We start with an antibody Fv, modelled against an ArsR-family DNA-binding transcriptional regulator from Actinomycetes. Every structure and every verdict on binding here comes from calculation, not experiment.

Here is the target: MTPQSLPQPAVEDLDLSDVLHALSDHSRRTILTVLASGPCRCGSLGLPLAKSTVSHHFKVLRECGLIHVEARGNTRTATLRRDDIEQRFPGLLAVTGILDAALQR

And here is the starting design, numbered sequentially along each chain: VH: QITLKESGPTLVKPTQTLTLTCTVSGFSLTSYHIHWIRQPPGKALEWLGVILLNGYVLYNAAFMSRLTITKDNSKNQVVLTMNNMDPVDTATYYCARSEKIDSGFDYWGQGTLVTVSS VL: DIQMTQSPSSLSASVGDRVTITCKASQDIDYGVAWYQQKPGKAPKLLIYDADTRATGVPDRFSGSGYGTDFTFTISSLQPEDIATYFCQQYETFPFTFGQGTKLEIK

Heavy CDR-H2 lies against a target helix carrying Thr30, Thr33, Val34 and Ser37, and reaches across to target Ala101. Heavy CDR-H3 and light CDR-L3 share the target loop from Cys40 to Leu45, where heavy Asp102 and light Glu92 form salt bridges with target Arg41. Light CDR-L1 hydrogen-bonds to target Asn74 and Thr75. This design is our first running best.

## Round 1: light Thr93

We begin with light Thr93 to Ile, in CDR-L3, where the threonine just brushes target Gly43 and Ser44.

The predicted effect is neutral, so the running best stays. Isoleucine only grazes Gly43, and its extra hydrophobic surface apparently finds little to cover.

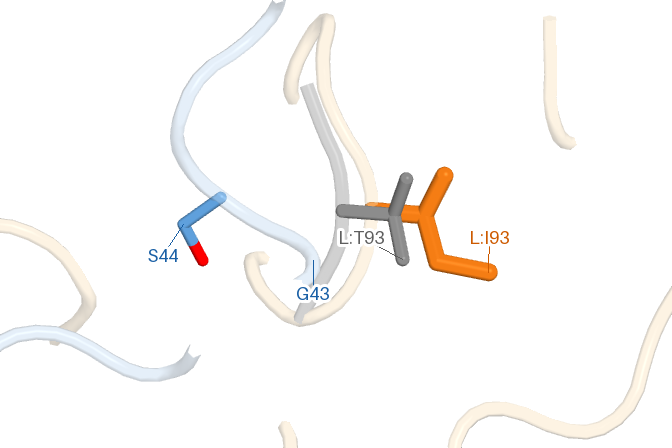
Light Thr93 to Ile, with the old side chain gray, the new one orange, and target Gly43 and Ser44 blue. The close-ups each come from a single predicted structure, whose polar contacts are dashed; only those that persist from model to model count as bonds in the text.

## Round 2: heavy Tyr32 and Leu53

Next come heavy Tyr32 to Ala and heavy Leu53 to Ala. The tyrosine has no lasting contact with the target, while the leucine rests against target Ser37.

The pair ranks lower and is dropped. Heavy Ala32 makes no steady contact either, and heavy Ala53 scarcely reaches Ser37. Lost packing is a plausible cause, though this round cannot separate the edits.

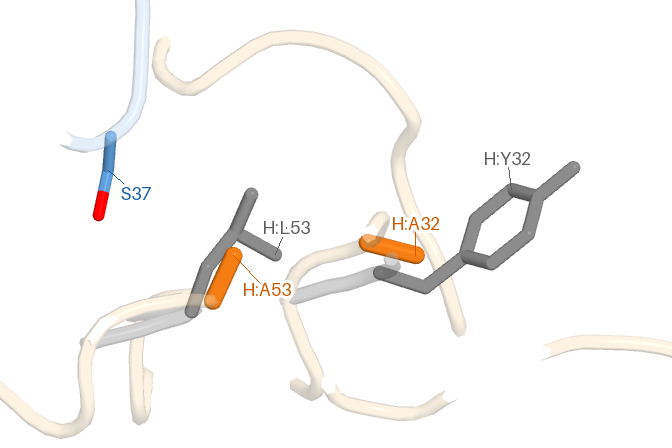
Heavy Leu53 to Ala and Tyr32 to Ala, with target Ser37.

## Round 3: heavy Asn54

Now take heavy Asn54 to Gln. This CDR-H2 residue hydrogen-bonds to target Ser37 and the backbones of target Thr33 and Ala101.

The ranking is about the same, and we keep asparagine. Glutamine still bonds to those residues and leans on target Ala36, so the longer amide seems to do an equivalent job.

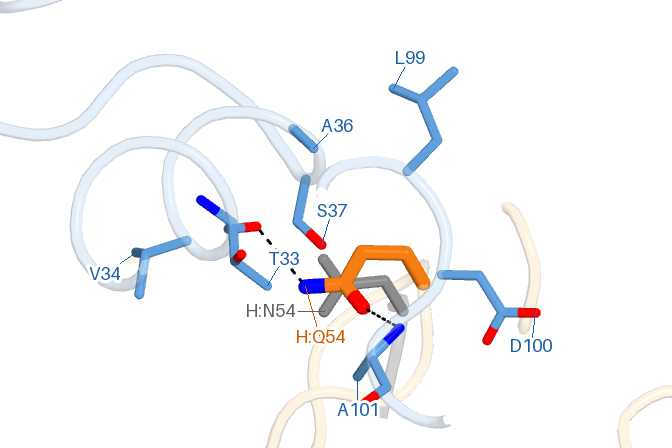
Heavy Asn54 to Gln, among target residues including Thr33, Ala36, Ser37 and Ala101.

## Round 4: heavy Tyr32 and light Thr93

Here heavy Tyr32 to Ala joins light Thr93 to Ser. The tyrosine has no steady target partner, and the threonine skims target Gly43 and Ser44.

The calculation shows no real preference, so neither edit is kept. Serine hydrogen-bonds to the Gly43 backbone without evident benefit. Since heavy Ala32 is tolerated here, losing heavy Leu53 becomes the likelier explanation for round 2.

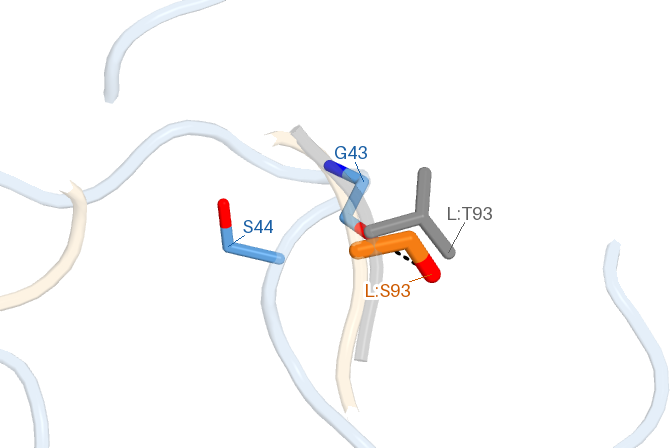
Light Thr93 to Ser, beside target Gly43 and Ser44.

## Round 5: light Thr93 and Phe94

Light Thr93 to Ile returns, together with light Phe94 to Val. The threonine lightly touches target Gly43 and Ser44; the phenylalanine lies against target Ser44 and Leu45.

This combination is predicted to boost binding and becomes the running best. Light Val94 contacts target Ser44 and Gly46 and forms a backbone-to-backbone hydrogen bond with Gly43, which light Ile93 merely grazes. Isoleucine alone makes no difference, which points to valine. Perhaps its smaller side chain lets the loops settle together.

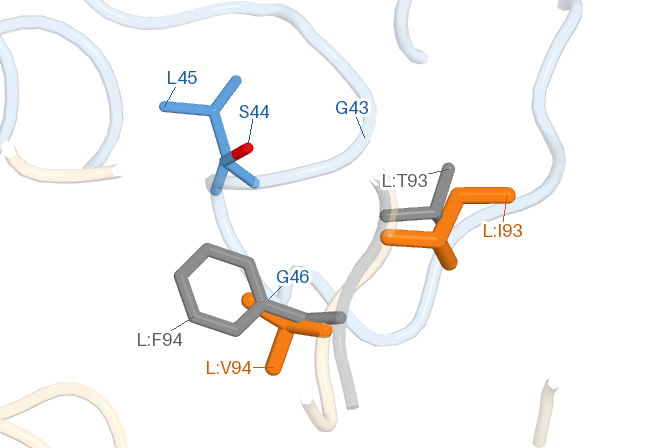
Light Phe94 to Val and Thr93 to Ile, along target Gly43 through Gly46.

## Round 6: light Asp30

We move to CDR-L1 for light Asp30 to Gly. The aspartate hydrogen-bonds to target Thr75.

The edit is favored by the calculation and carried forward. Glycine hardly touches Thr75, but light Tyr31 now packs against target Arg41 and Thr75, and light Tyr67 hydrogen-bonds to Thr75. Removing a side chain may give its neighbours room or flexibility to fit.

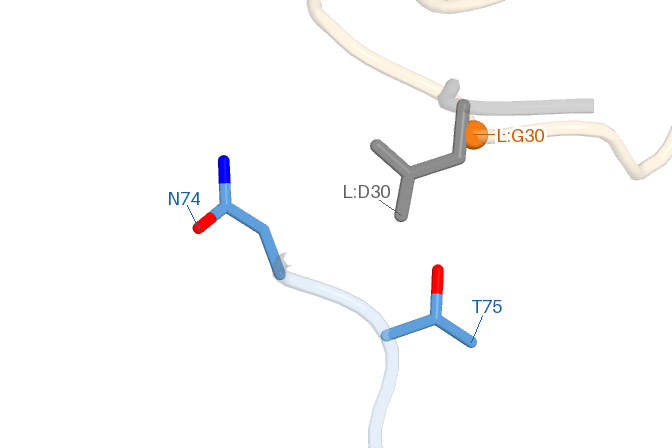
Light Asp30 to Gly, near target Asn74 and Thr75.

## Round 7: CDR-H2 and CDR-L3

This round combines heavy Leu52 to Tyr, heavy Tyr56 to Arg and light Glu92 to Ser. The leucine covers target Val34 and Ser37, and the tyrosine spans target Thr30, Thr33, Val34 and Ala101. The glutamate pairs with target Arg41 and bonds through its backbone to target Ser44.

The design ranks far lower and is discarded. Heavy Tyr52 retains only Ser37, heavy Arg56 only Val34, and light Ser92 loses the salt bridge. Thinner packing on the helix probably matters, but we cannot apportion blame.

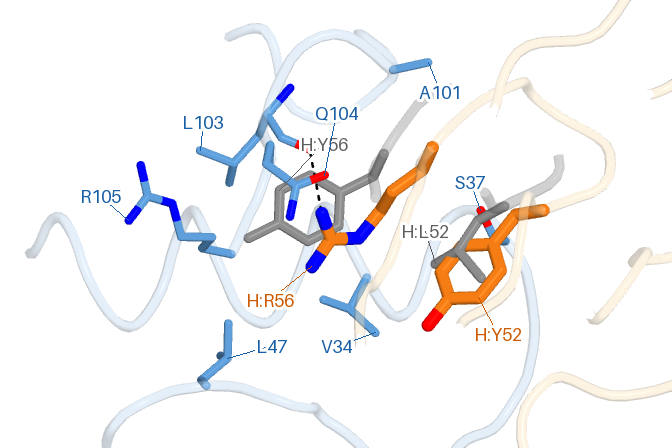
Heavy Tyr56 to Arg and Leu52 to Tyr, with target residues including Val34, Ser37 and Ala101.

## Round 8: heavy Leu52

Consider heavy Leu52 to Asn alone. The leucine, remember, sits on target Val34 and Ser37.

This is predicted to destabilize the complex severely, so leucine stays. Asparagine keeps Ser37 but loses Val34, and heavy Tyr56 comes away from target Thr33. Both asparagine and tyrosine give up Val34, suggesting that this spot suits an aliphatic side chain of leucine's size.

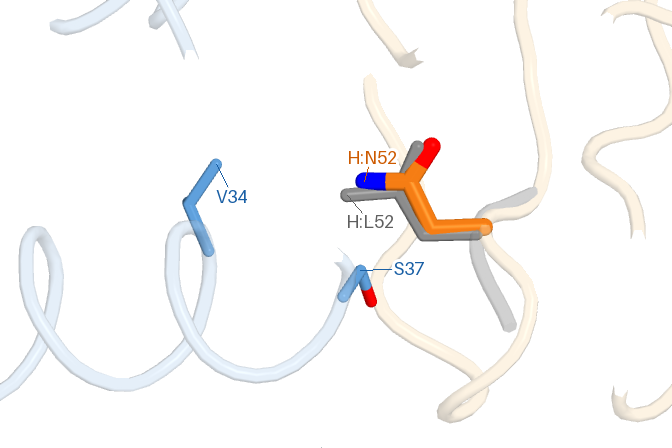
Heavy Leu52 to Asn, beside target Val34 and Ser37.

## Round 9: heavy Leu53 and light Tyr91

The edits are heavy Leu53 to His and light Tyr91 to Trp. In the running best, the leucine packs against target Ser37 and bonds to it through its backbone, while the tyrosine's backbone bonds to target Ser44.

The predicted effect is strongly negative, and both are dropped. Histidine still engages Ser37, and the tryptophan's backbone bonds to target Arg41 and Ser44. Those contacts hardly explain the fall, although light Tyr31 does lose Arg41, and light Tyr67 switches from target Thr75 to Asn74.

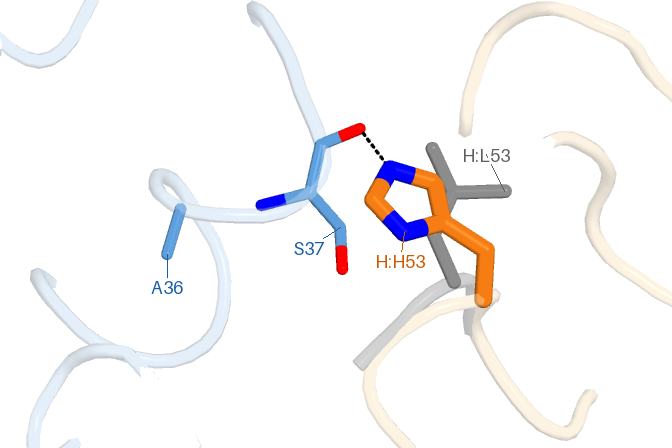
Heavy Leu53 to His, with target Ala36 and Ser37.

## Round 10: heavy Tyr56

Now we see heavy Tyr56 to Arg by itself. The ring lies across target Thr30, Thr33, Val34 and Ala101.

The calculation disfavors it, and tyrosine remains. Arginine holds only Val34, while heavy Leu52 loses its own contact there. A flexible, charged side chain is probably a poor substitute for a broad ring on this methyl-rich patch.

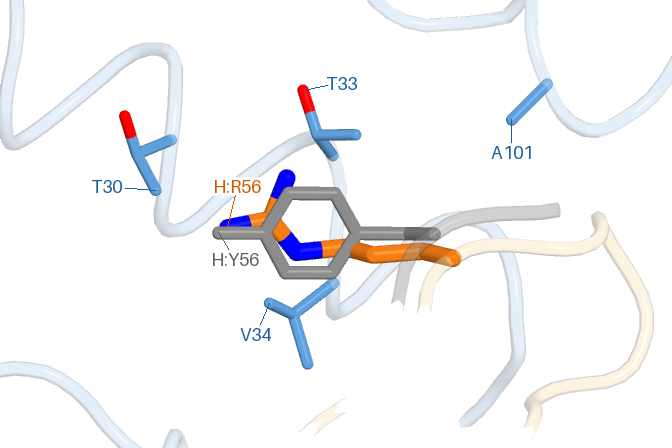
Heavy Tyr56 to Arg, with target Thr30, Thr33, Val34 and Ala101.

## Round 11: heavy Leu58 and light Glu92

Heavy Leu58 to Ile arrives with light Glu92 to Ser. The leucine skims target Val34, Ser44 and Leu45; the glutamate has its salt bridge to target Arg41 and backbone bonding to Ser44.

Predicted binding is essentially unchanged, and the running best stands. Isoleucine packs against Leu45, while serine keeps Ser44 but releases Arg41. That salt bridge looks dispensable, unless the new packing offsets its loss.

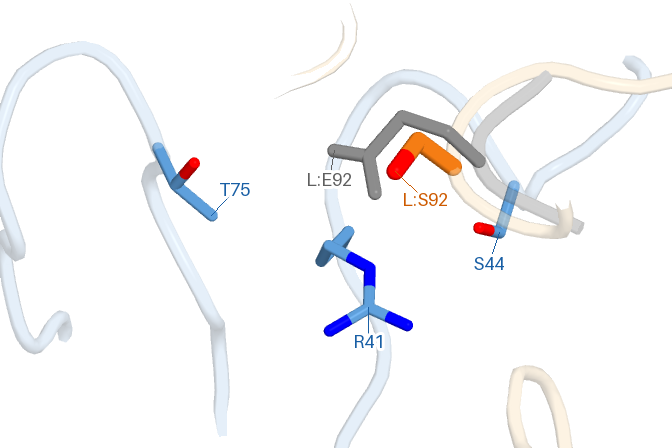
Light Glu92 to Ser, near target Arg41, Ser44 and Thr75.

## Round 12: CDR-H2, CDR-L2 and CDR-L3

Next are heavy Leu53 to Ser, light Thr53 to Asn and light Val94 to Phe. The leucine holds target Ser37, the threonine has no steady target contact, and the valine meets target Gly43, Ser44 and Gly46.

Together they are predicted to diminish binding, and none is kept. Serine barely reaches Ser37, and heavy Asn54 loses its hydrogen bonds there. Phenylalanine keeps Gly43 and Gly46 but not Ser44. Either site could be responsible, in line with rounds 2 and 5.

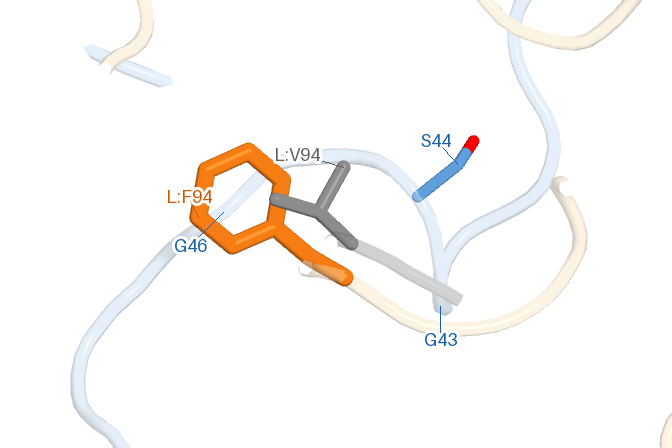
Light Val94 to Phe, beside target Gly43, Ser44 and Gly46.

## Round 13: CDR-H2 and CDR-H3

Here we have heavy Gly55 to Asp, heavy Tyr56 to Leu and heavy Ile101 to Leu. The glycine grazes target Ala101, the tyrosine covers its patch around target Val34, and the isoleucine contacts target Ser37 and Cys40.

This design ranks lower and is set aside. The aspartate sits near target Asp100, where like charges should repel. Heavy Leu56 covers only target Thr33 and Val34, and heavy Leu101 makes just glancing contacts. Repulsion and looser packing may both contribute.

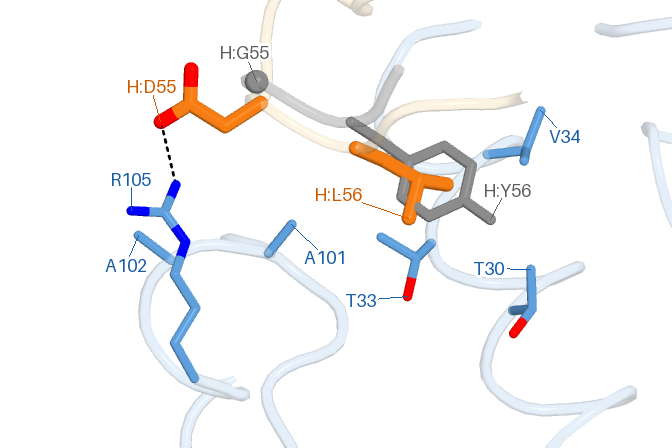
Heavy Tyr56 to Leu and Gly55 to Asp, with target residues including Thr30, Thr33, Val34 and Ala101.

## Round 14: CDR-H2, CDR-L1 and CDR-L3

Now come heavy Gly55 to Arg, light Tyr31 to Lys and light Glu92 to Tyr. The glycine brushes target Ala101, the tyrosine rests on target Arg41 and Thr75, and the glutamate engages target Arg41 and Ser44.

The set is predicted to stabilize the complex and becomes the running best. Heavy Arg55 forms a salt bridge with target Asp100 and touches target Ala102. Light Tyr92 packs against Arg41 and hydrogen-bonds to it, while light Lys31 has no steady contact. Notice that Arg41 loses its salt bridges, including the one from heavy Asp102. The new charge pair and aromatic packing plausibly outweigh that, though no edit is isolated.

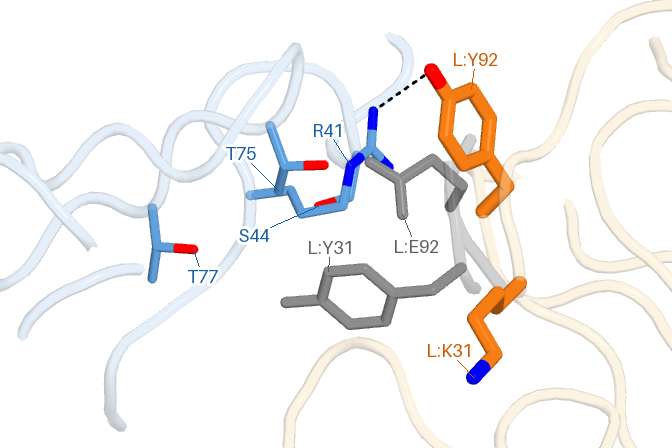
Light Glu92 to Tyr and Tyr31 to Lys, with target Arg41, Ser44, Thr75 and Thr77.

## Round 15: heavy Asn54 and CDR-L3

Take heavy Asn54 to Ser, light Tyr92 to Gln and light Val94 to Met. The asparagine now bonds to target Thr33, Ser37, Ile98 and Ala101 and touches Leu99. The tyrosine holds target Arg41, and the valine meets target Ser44 and Leu45.

The calculation strongly disfavors this set, leaving the running best unchanged. Serine loses Thr33, Ile98 and Leu99, glutamine still engages Arg41, and methionine packs without valine's backbone bond to Ser44. Serine may be too short to span the site as asparagine and glutamine do, but the light edits could share the cost.

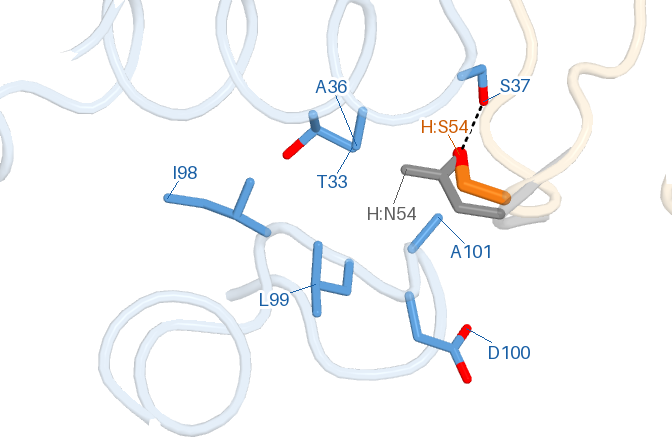
Heavy Asn54 to Ser, among target residues including Thr33, Ser37, Ile98 and Leu99.

## What this target wants

The overall best comes from round 14. It carries heavy Arg55 and light Gly30, Lys31, Tyr92, Ile93 and Val94, ranks far higher than the start, and has a confidently predicted interface.

Here is its sequence: VH: QITLKESGPTLVKPTQTLTLTCTVSGFSLTSYHIHWIRQPPGKALEWLGVILLNRYVLYNAAFMSRLTITKDNSKNQVVLTMNNMDPVDTATYYCARSEKIDSGFDYWGQGTLVTVSS VL: DIQMTQSPSSLSASVGDRVTITCKASQDIGKGVAWYQQKPGKAPKLLIYDADTRATGVPDRFSGSGYGTDFTFTISSLQPEDIATYFCQQYYIVPFTFGQGTKLEIK

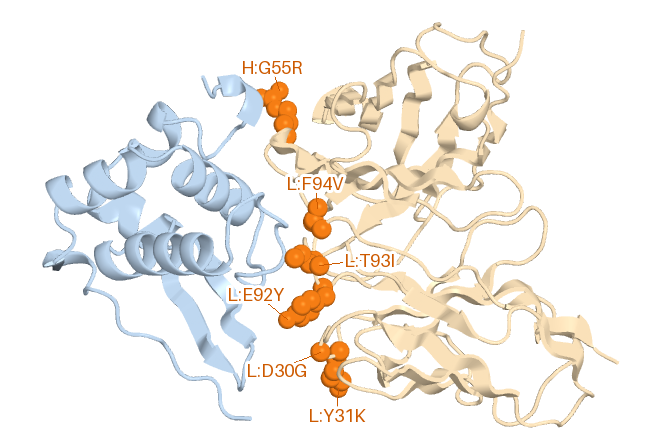
The final complex, with the target pale blue, the binder pale orange and side chains that differ from the start as orange spheres.

On the target helix, the predictions favor a snug CDR-H2: leucines at heavy 52 and 53, an amide at heavy 54 for hydrogen bonding, and tyrosine at heavy 56 over the patch around target Val34. Heavy His33 and Ile101 add packing at target Ser37. Near target Asp100, they lean toward a positive residue at heavy 55 over a negative one, though both appear only in combinations.

Along the target loop, the favored design has heavy Asp102 hydrogen-bonding, an aromatic ring at light 92 against target Arg41, and a compact valine at light 94. Glycine is preferred to aspartate at light 30, while light 93 is tolerant.

Above all, the predictions advise against shrinking the packing residues of CDR-H2 or making them more polar. Keeping the helix covered appears to matter more than keeping a salt bridge to target Arg41.